Antibody Fv variants against the intein N-terminal splicing region from Cytophagales

Target sequence: MIRYIFSALLLLLASSTYAQNIQELEKRNGFKDIELGSMADSVKGSKVKKEFKEKDLYPAKLYTVEHPDYEKIGEVRVKEIELKSYKDLIYEIKVLTDKDPRLMKALESLFGKADYDMKNQLYFWKSDRIILKFKATGKNFLELEYSSPVVRNMMKDDKEQKVDDIANDL

Starting Fv, numbered sequentially along each chain: VH: QVQLVQSGAEVKKPGASVKVSCKASGYSFLIHFMHWVRQAPGQGLEWMGRIIVVSGHTKYAPRLQDRVTMTRDTSTSTVYMELSSLRSEDTAVYYCARERGTSLDYWGQGTTVTVSS VL: DVVMTQSPLSLPVTLGQPASISCKSSQSLVFSEDGTLLNWFQQRPGQSPRRLIYWADNRDSGVPDRFSGSGSGTDFTLKISRVEAEDVGVYYCMQSIQLPWTFGQGTRLEIK

Modelled complex:
């Protein structure tokens, strides 16, 4: 009786922990209070760096973010934050930091063990709603990249709209 | 096949609240926004607000901002509109409509809300 | 708010004849070189609105060729080349360039 209760409890804890780690990434949905799918202009300290005139009918913009609340991750210094927006919605948050091995440990404690992409030499956590990538960049820096598959798919769908209308009218 | 199926007709007294549902199917729910538009009897169309489905962020018509709340449940692909402190002027057909390409391409069947004392 | 003004508000038409509906906006609806955010909807009696035209002149899938949109900047026209009995209803223009999105007052098309 007691052996079965311990075994069942262990299986429940393991299953709950794994599912909750992916849920934690989706719950946070970004870096600190900067959330994917929110309005880039509402982010404190954001400024437009560059506007793109794409073949798409909607503007895409690159922002820099400078604000005291984003200068560090614990003791790890944040070097640069960039946002990309489409229809004013954030679809990418890129955070450049000093090299510090504690950053990966903290990420794995929150989100579970990362997968590794050998082709691109980066670590990642992925769901249908958010992708977090982590890599070394340059000699002395680490990069976090949060991206929204949902907003990126919105871009693809917007491009496909005119093609669909032509096909349906033929 | 895109479908927006709304909840059934409602009869309410002044001062009450109403919550109308709009269940989406046949498309990728998260990549499109949802709007609510109402139509008083014999009158034109009035935009009420929009929800960004992926994030839950909303924008409401200024005339309604104090009384309207829009939410969504991504696990059931359903959007909700709640209007509080109902008045007789709120008697209308309420529509959900999908945004694609900064336009409203599919509309729900409408939900009649009647406010009478 | 962008004000949308339709004319005429009532449009009796003989079957088989052309019809034309005007819509004017209080500001430009051009958001890019290839994009003007003016929409046309048809509402048949007892039905939900149906999109006819998006981005001023793009006919929606399944909309008959007799419907066409045109216009630039602030002045727009919906044309029906030959009115059929099924075209009875109310026609609305809508701007989607800025929130709140706003509609014209509607044009009731009726058969004489």
């Amino acid at each position: 009786m007691i052996r079965y209760i311990f075994s069942a409890l262990l299986l429940l804890l393991a299953s709950s922990t794994y599912a909750q780690n992916i849920q934690e990434l989706e719950k946070r949905n970004g870096f600190k209070d900067i959330e994917l799918g929110s309005m880039a202009d509402s982010v404190k300290g954001s400024k437009v760096k560059k506007e793109f005139k794409e073949k798409d009918l909607y503007p895409a913009k690159l922002y820099t973010v400078e604000h005291p609340d984003y200068e560090k991750i614990g003791e790890v210094r944040v070097k640069e934050i960039e946002l990309k927006s489409y229809k004013d919605l954030i679809y990418e948050i890129k955070v450049l930091t000093d090299k510090d091995p504690r950053l990966m440990k903290a990420l794995e404690s929150l989100f579970g063990k990362a997968d590794y992409d050998m082709k691109n030499q980066l670590y990642f956590w992925k769901s249908d709603r958010i992708i977090l990538k982590f890599k070394a960049t340059g000699k002395n820096f680490l990069e976090l990249e949060y991206s929204s598959p949902v907003v990126r798919n919105m871009m693809k769908d917007d491009k496909e709209q005119k093609v669909d209308d032509i096909a349906n009218d033929l | 096949q895109v479908q927006l199926v709304q909840s059934g007709a409602e009869v309410k007294k002044p001062g009450a609240s109403v919550k109308v549902s709009c269940k989406a199917s046949g498309y990728s729910f998260l990549i499109h926004f949802m709007h609510w538009v109402r139509q008083a009897p014999g009158q034109g169309l009035e935009w009420m607000g929009r929800i960004i489905v992926v994030s839950g962020h909303t924008k409401y018509a200024p005339r309604l901002q104090d009384r309207v709340t829009m939410t969504r449940d991504t696990s059931t692909s359903t959007v909700y509109m709640e209007l509080s402190s109902l008045r007789s002027e709120d008697t209308a057909v309420y529509y959900c409509a999908r945004e694609r390409g900064t336009s409203l391409d599919y509309w729900g069947q409408g939900t009649t809300v009647t406010v009478s004392s | 708010d962008v004000v949308m003004t339709q004319s005429p508000l009532s449009l009796p038409v003989t079957l088989g004849q052309p019809a034309s509906i005007s819509c004017k906006s209080s500001q430009s609806l051009v958001f890019s070189e290839d994009g003007t955010l003016l929409n046309w909807f048809q509402q048949r009696p007892g039905q939900s609105p149906r999109r006819l035209i998006y981005w001023a002149d793009n006919r929606d899938s399944g909309v008959p060729d007799r419907f066409s949109g045109s216009g630039s900047g602030t002045d727009f026209t919906l044309k029906i080349s030959r009115v059929e009995a099924e075209d009875v209803g109310v026609y609305y223009c809508m701007q989607s360039i800025q929130l709140p999105w706003t509609f014209g007052q509607g044009t009731r098309l009726e058969i004489k």

Every structure and outcome here is a computed prediction, not a laboratory measurement.

1. What does heavy-chain Val54→Leu + Thr102→His do, where the valine rests on target Val150 and the threonine grazes target Lys87?

Prediction: The modelled interface improves, and this candidate becomes the parent sequence. Leucine stays on Val150 and histidine packs against Lys87, although light-chain Arg59 loses its salt bridge to target Asp169. The larger side chains may fill the interface better.

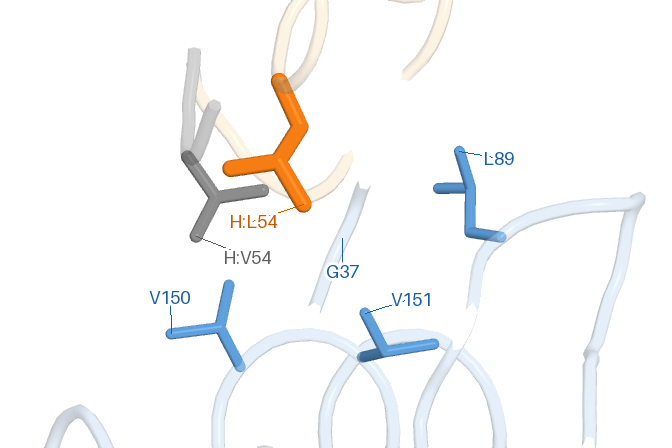
Heavy-chain Val54→Leu, old side chain gray and new orange, with target Leu89, Val150 and Val151 in blue. Each close-up shows one of several predicted models, with close polar atoms joined by dashes; the description keeps to bonds found in a majority of the models.

2. Heavy-chain His32 brushes target Asp157, while heavy-chain Arg100 forms salt bridges with target Asp157 and Asp164 and lies against Gln161. What follows from His32→Lys + Arg100→His?

Prediction: This candidate is expected to be a much weaker binder. It cannot be placed reliably on the target, perhaps because histidine, shorter and mostly neutral, cannot span the aspartates as arginine does.

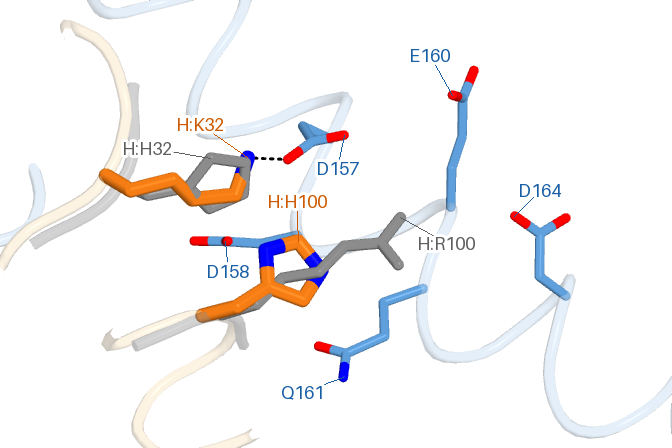
Heavy-chain His32→Lys + Arg100→His with target Asp157, Gln161 and Asp164.

3. What about heavy-chain His32→Lys + light-chain Glu33→Lys, at positions that only skim target Asp157 and Lys53, respectively?

Prediction: The pair is predicted to weaken binding. Heavy-chain Lys32 gains a salt bridge to Asp157, but the light-chain substitution puts a positive charge near Lys53, which may outweigh it.

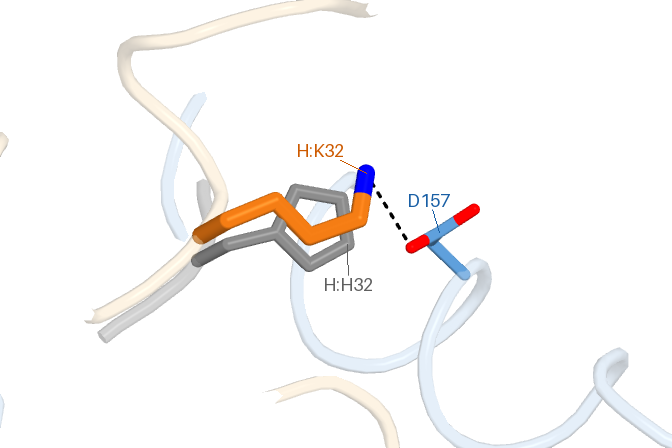
Heavy-chain His32→Lys with target Asp157.

4. Heavy-chain Phe33 sits against target Lys87, Leu89 and Met154. How does heavy-chain Phe33→Arg + Arg100→His, also replacing the aspartate-bridging arginine, fare?

Prediction: The modelled interface deteriorates sharply, leaving no dependable pose. Besides removing Arg100, the pair brings a positive charge to a largely nonpolar patch beside a lysine, probably a poor match.

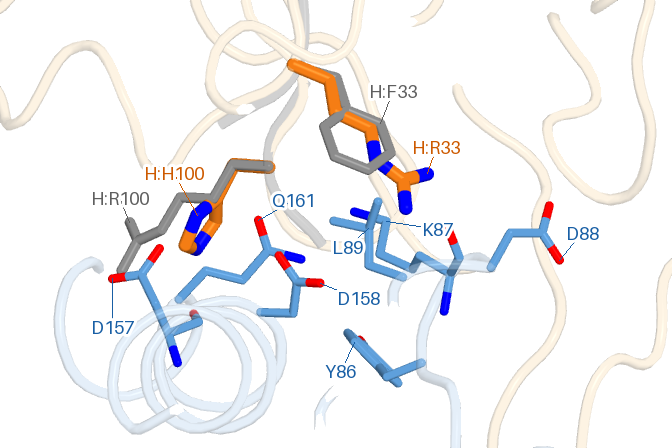
Heavy-chain Phe33→Arg + Arg100→His laid onto the parent pose, with target Lys87, Leu89 and Asp157.

5. What happens with heavy-chain Arg100→Gly + light-chain Ser32→Gly, replacing the same arginine and a serine that grazes target Lys53?

Prediction: This is a far poorer predicted binder, and its placement is uncertain. Glycine has no side chain to reach the aspartates and may loosen both loops.

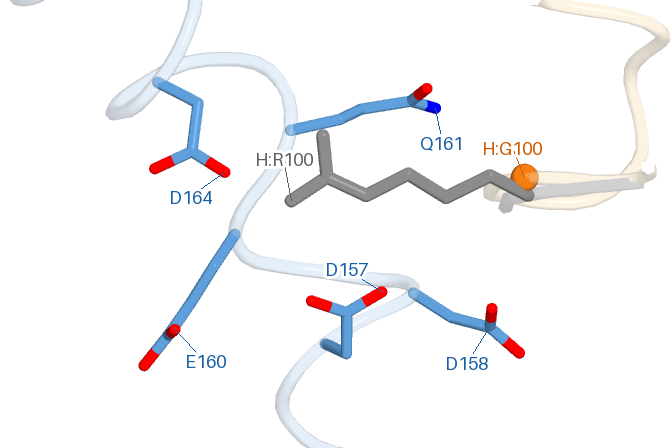
Heavy-chain Arg100→Gly laid onto the parent pose, with target Asp157 and Asp164.

6. How does heavy-chain Arg100→Tyr + light-chain Ser61→Tyr compare, given that the arginine pairs with target Asp157 and Asp164 and the serine contacts target Asp165?

Prediction: Binding is predicted to weaken greatly. No reliable pose emerges, plausibly because tyrosine offers bulk without the charge this acidic helix favors.

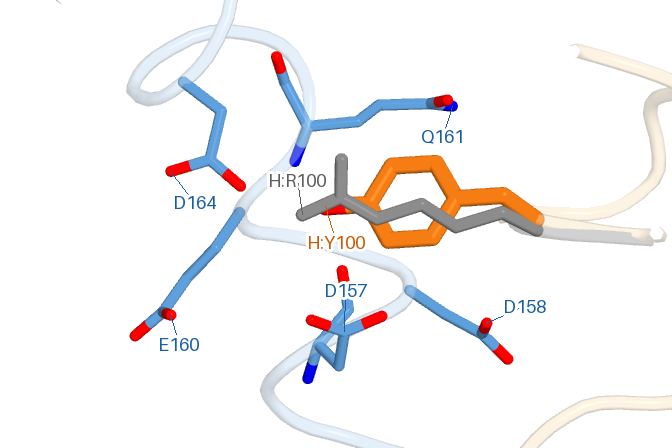
Heavy-chain Arg100→Tyr laid onto the parent pose, with target Asp157 and Asp164.

7. Heavy-chain Leu30 lightly touches target Arg129 and Met154, and heavy-chain Ser55 skims target Gly37 and Leu89. What comes of Leu30→Phe + Ser55→Asn?

Prediction: The pair is predicted to strengthen binding greatly and joins the parent sequence. Asparagine hydrogen-bonds to the Gly37 backbone, phenylalanine only brushes target Val150 and Met154, and light-chain Glu33 gains a salt bridge to target Lys53. Asparagine's longer reach may anchor the target loop, though neither substitution is tested alone.

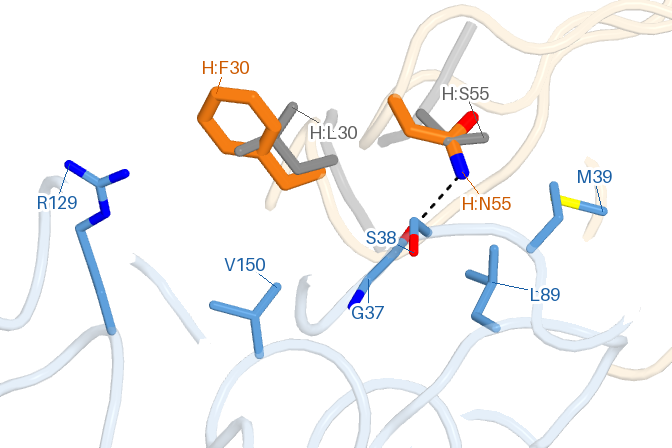
Heavy-chain Leu30→Phe + Ser55→Asn with target Gly37, Arg129 and Val150.

8. What if heavy-chain Phe33→Leu + light-chain Phe31→Gly replaces two rings, the first against target Lys87, Leu89 and Met154, the second against target Pro59?

Prediction: A weaker binder is expected. Leucine keeps only Met154, glycine makes no lasting contact, and the salt bridge from light-chain Glu33 to target Lys53 disappears. Reduced packing is the likely cost.

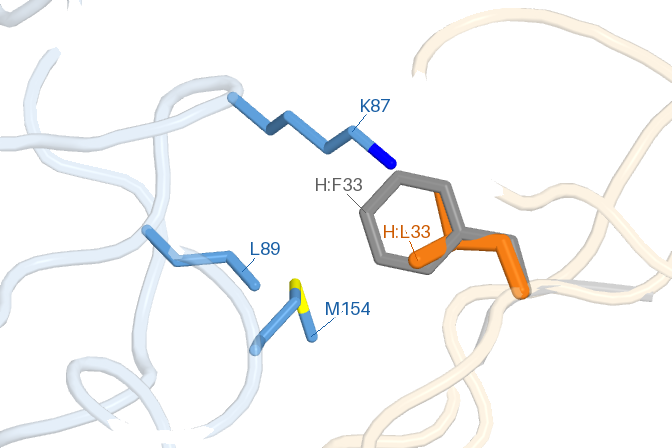
Heavy-chain Phe33→Leu with target Lys87, Leu89 and Met154.

9. Heavy-chain Ile31 leans on target Met154 and Asp157, and heavy-chain Gly101 makes a backbone hydrogen bond to target Asp158. What does Ile31→His + Gly101→Leu do?

Prediction: The modelled interface deteriorates. The pose shifts, with histidine meeting target Lys87, Asn153 and Met154, and leucine meeting target Leu57, Tyr58, Asp158 and Gln161. New hydrogen bonds form, but heavy-chain Phe33 loses its packing on Met154, and heavy-chain Glu99 and His102 lose their hold on Lys87. The gains apparently fail to compensate.

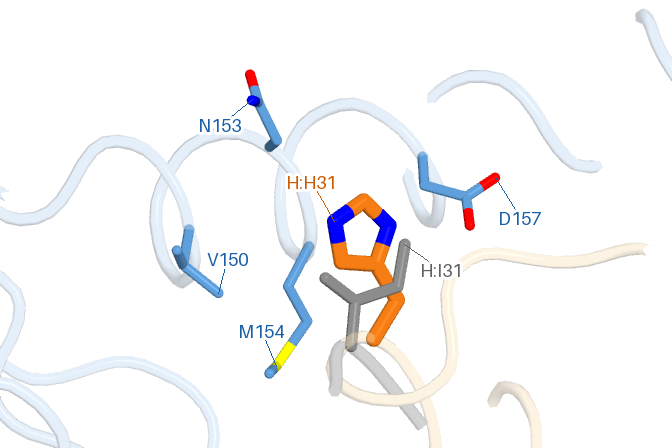
Heavy-chain Ile31→His with target Asn153, Met154 and Asp157.

10. How does heavy-chain Arg100→Asn + Gly101→Arg fare, moving the arginine one place along a loop that contacts target Asp157, Asp158, Gln161 and Asp164?

Prediction: It is a much poorer predicted binder, without a trustworthy pose. The position of the charge seems to matter, and the glycine site may lack room.

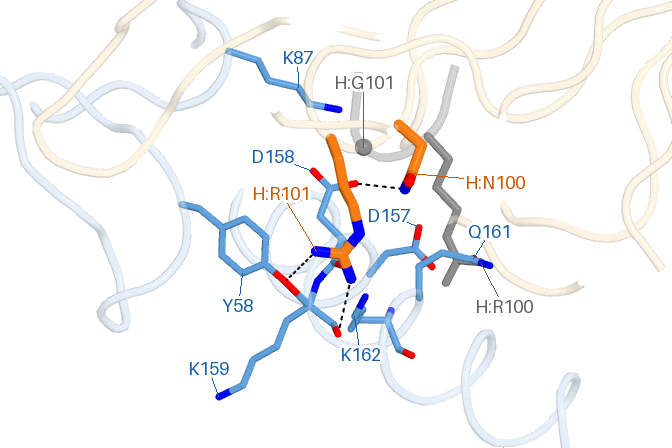
Heavy-chain Arg100→Asn + Gly101→Arg with target Asp157, Asp158 and Gln161.

11. Heavy-chain Phe33 covers target Lys87, Leu89 and Met154, while light-chain Asp60 lies near the similarly charged target Asp165. What results from Phe33→Gln + Asp60→Asn?

Prediction: These substitutions are predicted to weaken binding. Both new residues make only glancing contact, so removing the repulsion probably does not repay the lost aromatic packing.

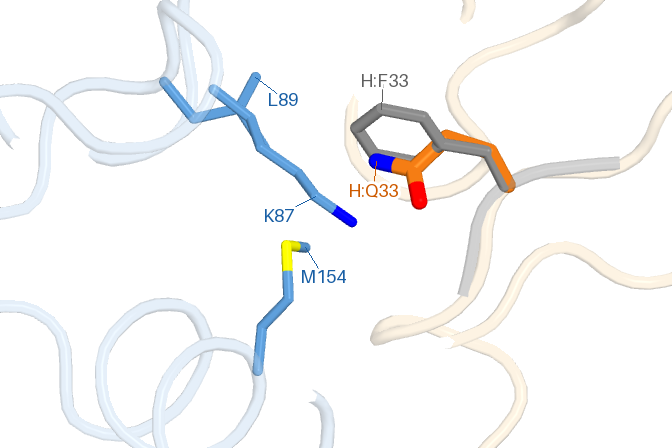
Heavy-chain Phe33→Gln with target Lys87, Leu89 and Met154.

12. What about heavy-chain Glu99→Asp + Arg100→Tyr, where the glutamate forms a salt bridge with target Lys87 and the arginine with target Asp157 and Asp164?

Prediction: A far weaker binder is expected, with no clear placement. Tyrosine lacks the positive charge, and the shorter aspartate may struggle to reach Lys87.

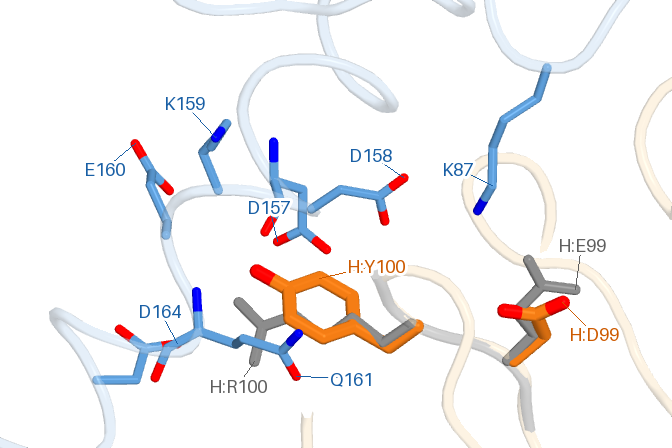
Heavy-chain Glu99→Asp + Arg100→Tyr laid onto the parent pose, with target Lys87, Asp157 and Asp164.

13. Light-chain Tyr54 rests on target Gln161 and hydrogen-bonds to Asp165, beside the aspartates held by heavy-chain Arg100. What does Arg100→Leu + Tyr54→Thr do?

Prediction: The modelled interface deteriorates severely. Leucine lies against target Asp157 without a salt bridge, and threonine hardly reaches Gln161 or Asp165. Heavy-chain Gly101 gains a backbone hydrogen bond to target Lys87, but heavy-chain His102 stops packing there, and light-chain Asp34 and Arg51 lose their bonds to target Lys159 and Gln161. The wider polar network seems to suffer.

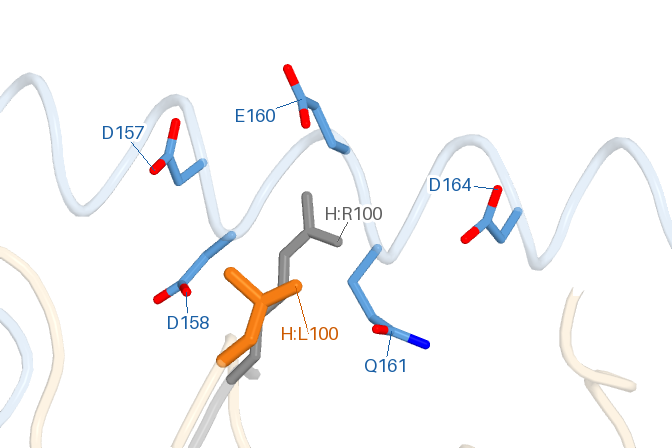
Heavy-chain Arg100→Leu with target Asp157, Gln161 and Asp164.

14. What follows from heavy-chain Ile52→Leu + Gly101→Tyr, where the isoleucine contacts target Met39 and Leu89 and the glycine hydrogen-bonds to target Asp158?

Prediction: Binding is predicted to weaken sharply, and the pose is unresolved. Tyrosine may crowd the loop, consistent with the other bulky replacements for Gly101, though the altered branching at position 52 could contribute.

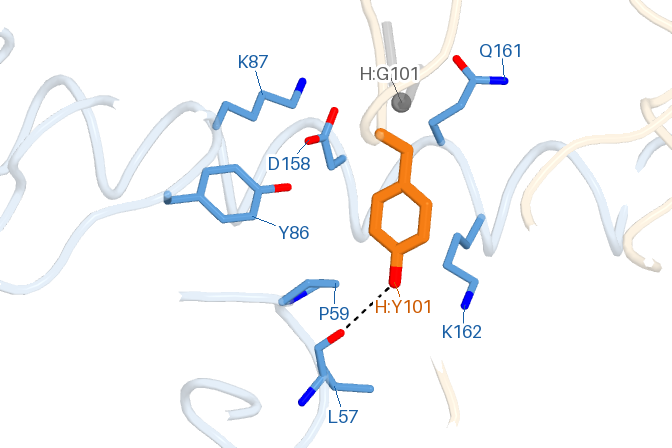
Heavy-chain Gly101→Tyr with target Lys87, Asp158 and Gln161.

15. How does heavy-chain Ser103→Thr + light-chain Tyr54→His compare, when the serine has no consistent target contact and the tyrosine engages target Gln161 and Asp165?

Prediction: This candidate is a better predicted binder and becomes the parent sequence. Histidine keeps the hydrogen bond to Asp165, and threonine grazes Gln161. Heavy-chain His102 gains packing against target Tyr58 and a hydrogen bond to target Tyr86, while light-chain Ser32 settles against target Pro59, so the benefit may be indirect.

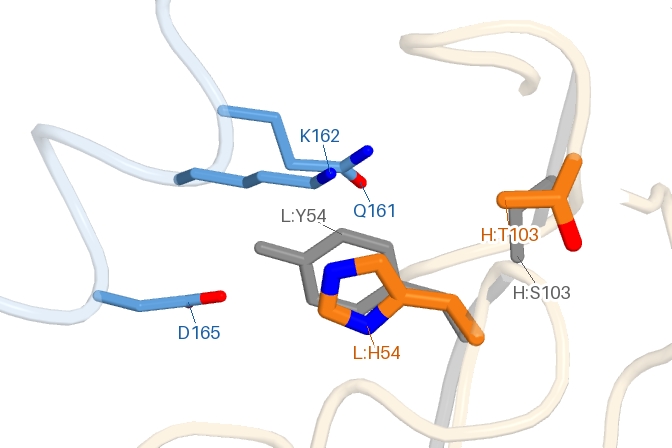
Heavy-chain Ser103→Thr + light-chain Tyr54→His with target Gln161, Lys162 and Asp165.

The best design overall combines the substitutions of candidates 1, 7 and 15. It has a confidently modelled interface and is expected to be a much stronger binder than the start.

Its sequence: VH: QVQLVQSGAEVKKPGASVKVSCKASGYSFFIHFMHWVRQAPGQGLEWMGRIIVLNGHTKYAPRLQDRVTMTRDTSTSTVYMELSSLRSEDTAVYYCARERGHTLDYWGQGTTVTVSS VL: DVVMTQSPLSLPVTLGQPASISCKSSQSLVFSEDGTLLNWFQQRPGQSPRRLIHWADNRDSGVPDRFSGSGSGTDFTLKISRVEAEDVGVYYCMQSIQLPWTFGQGTRLEIK

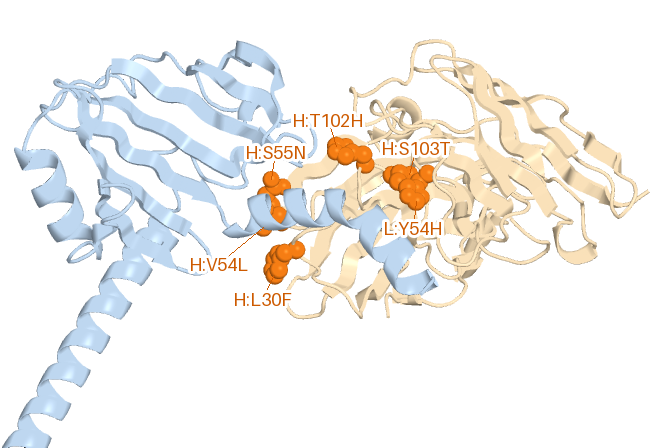
The final complex, target pale blue and binder pale orange, with side chains that differ from the start as orange spheres.

What does this target want from a binder? The predictions favor matched charges: heavy-chain Arg100 at target Asp157 and Asp164, heavy-chain Glu99 at target Lys87, and light-chain Glu33 and Asp34 at target Lys53. They favor nonpolar cover for target Met39, Leu89, Val150 and Met154, supplied by heavy-chain Ile31, Ile52, Leu54 and the Phe33 ring. Hydrogen-bonding side chains complete the site, with heavy-chain Asn55 and His102 reaching target Gly37 and Tyr86, and light-chain His54 reaching target Asp165.

The predictions disfavor replacing heavy-chain Arg100 or Phe33, adding bulk at heavy-chain Gly101, and putting positive charge near target Lys53. Because substitutions always come in pairs, each single-position preference is an inference, best supported for Arg100.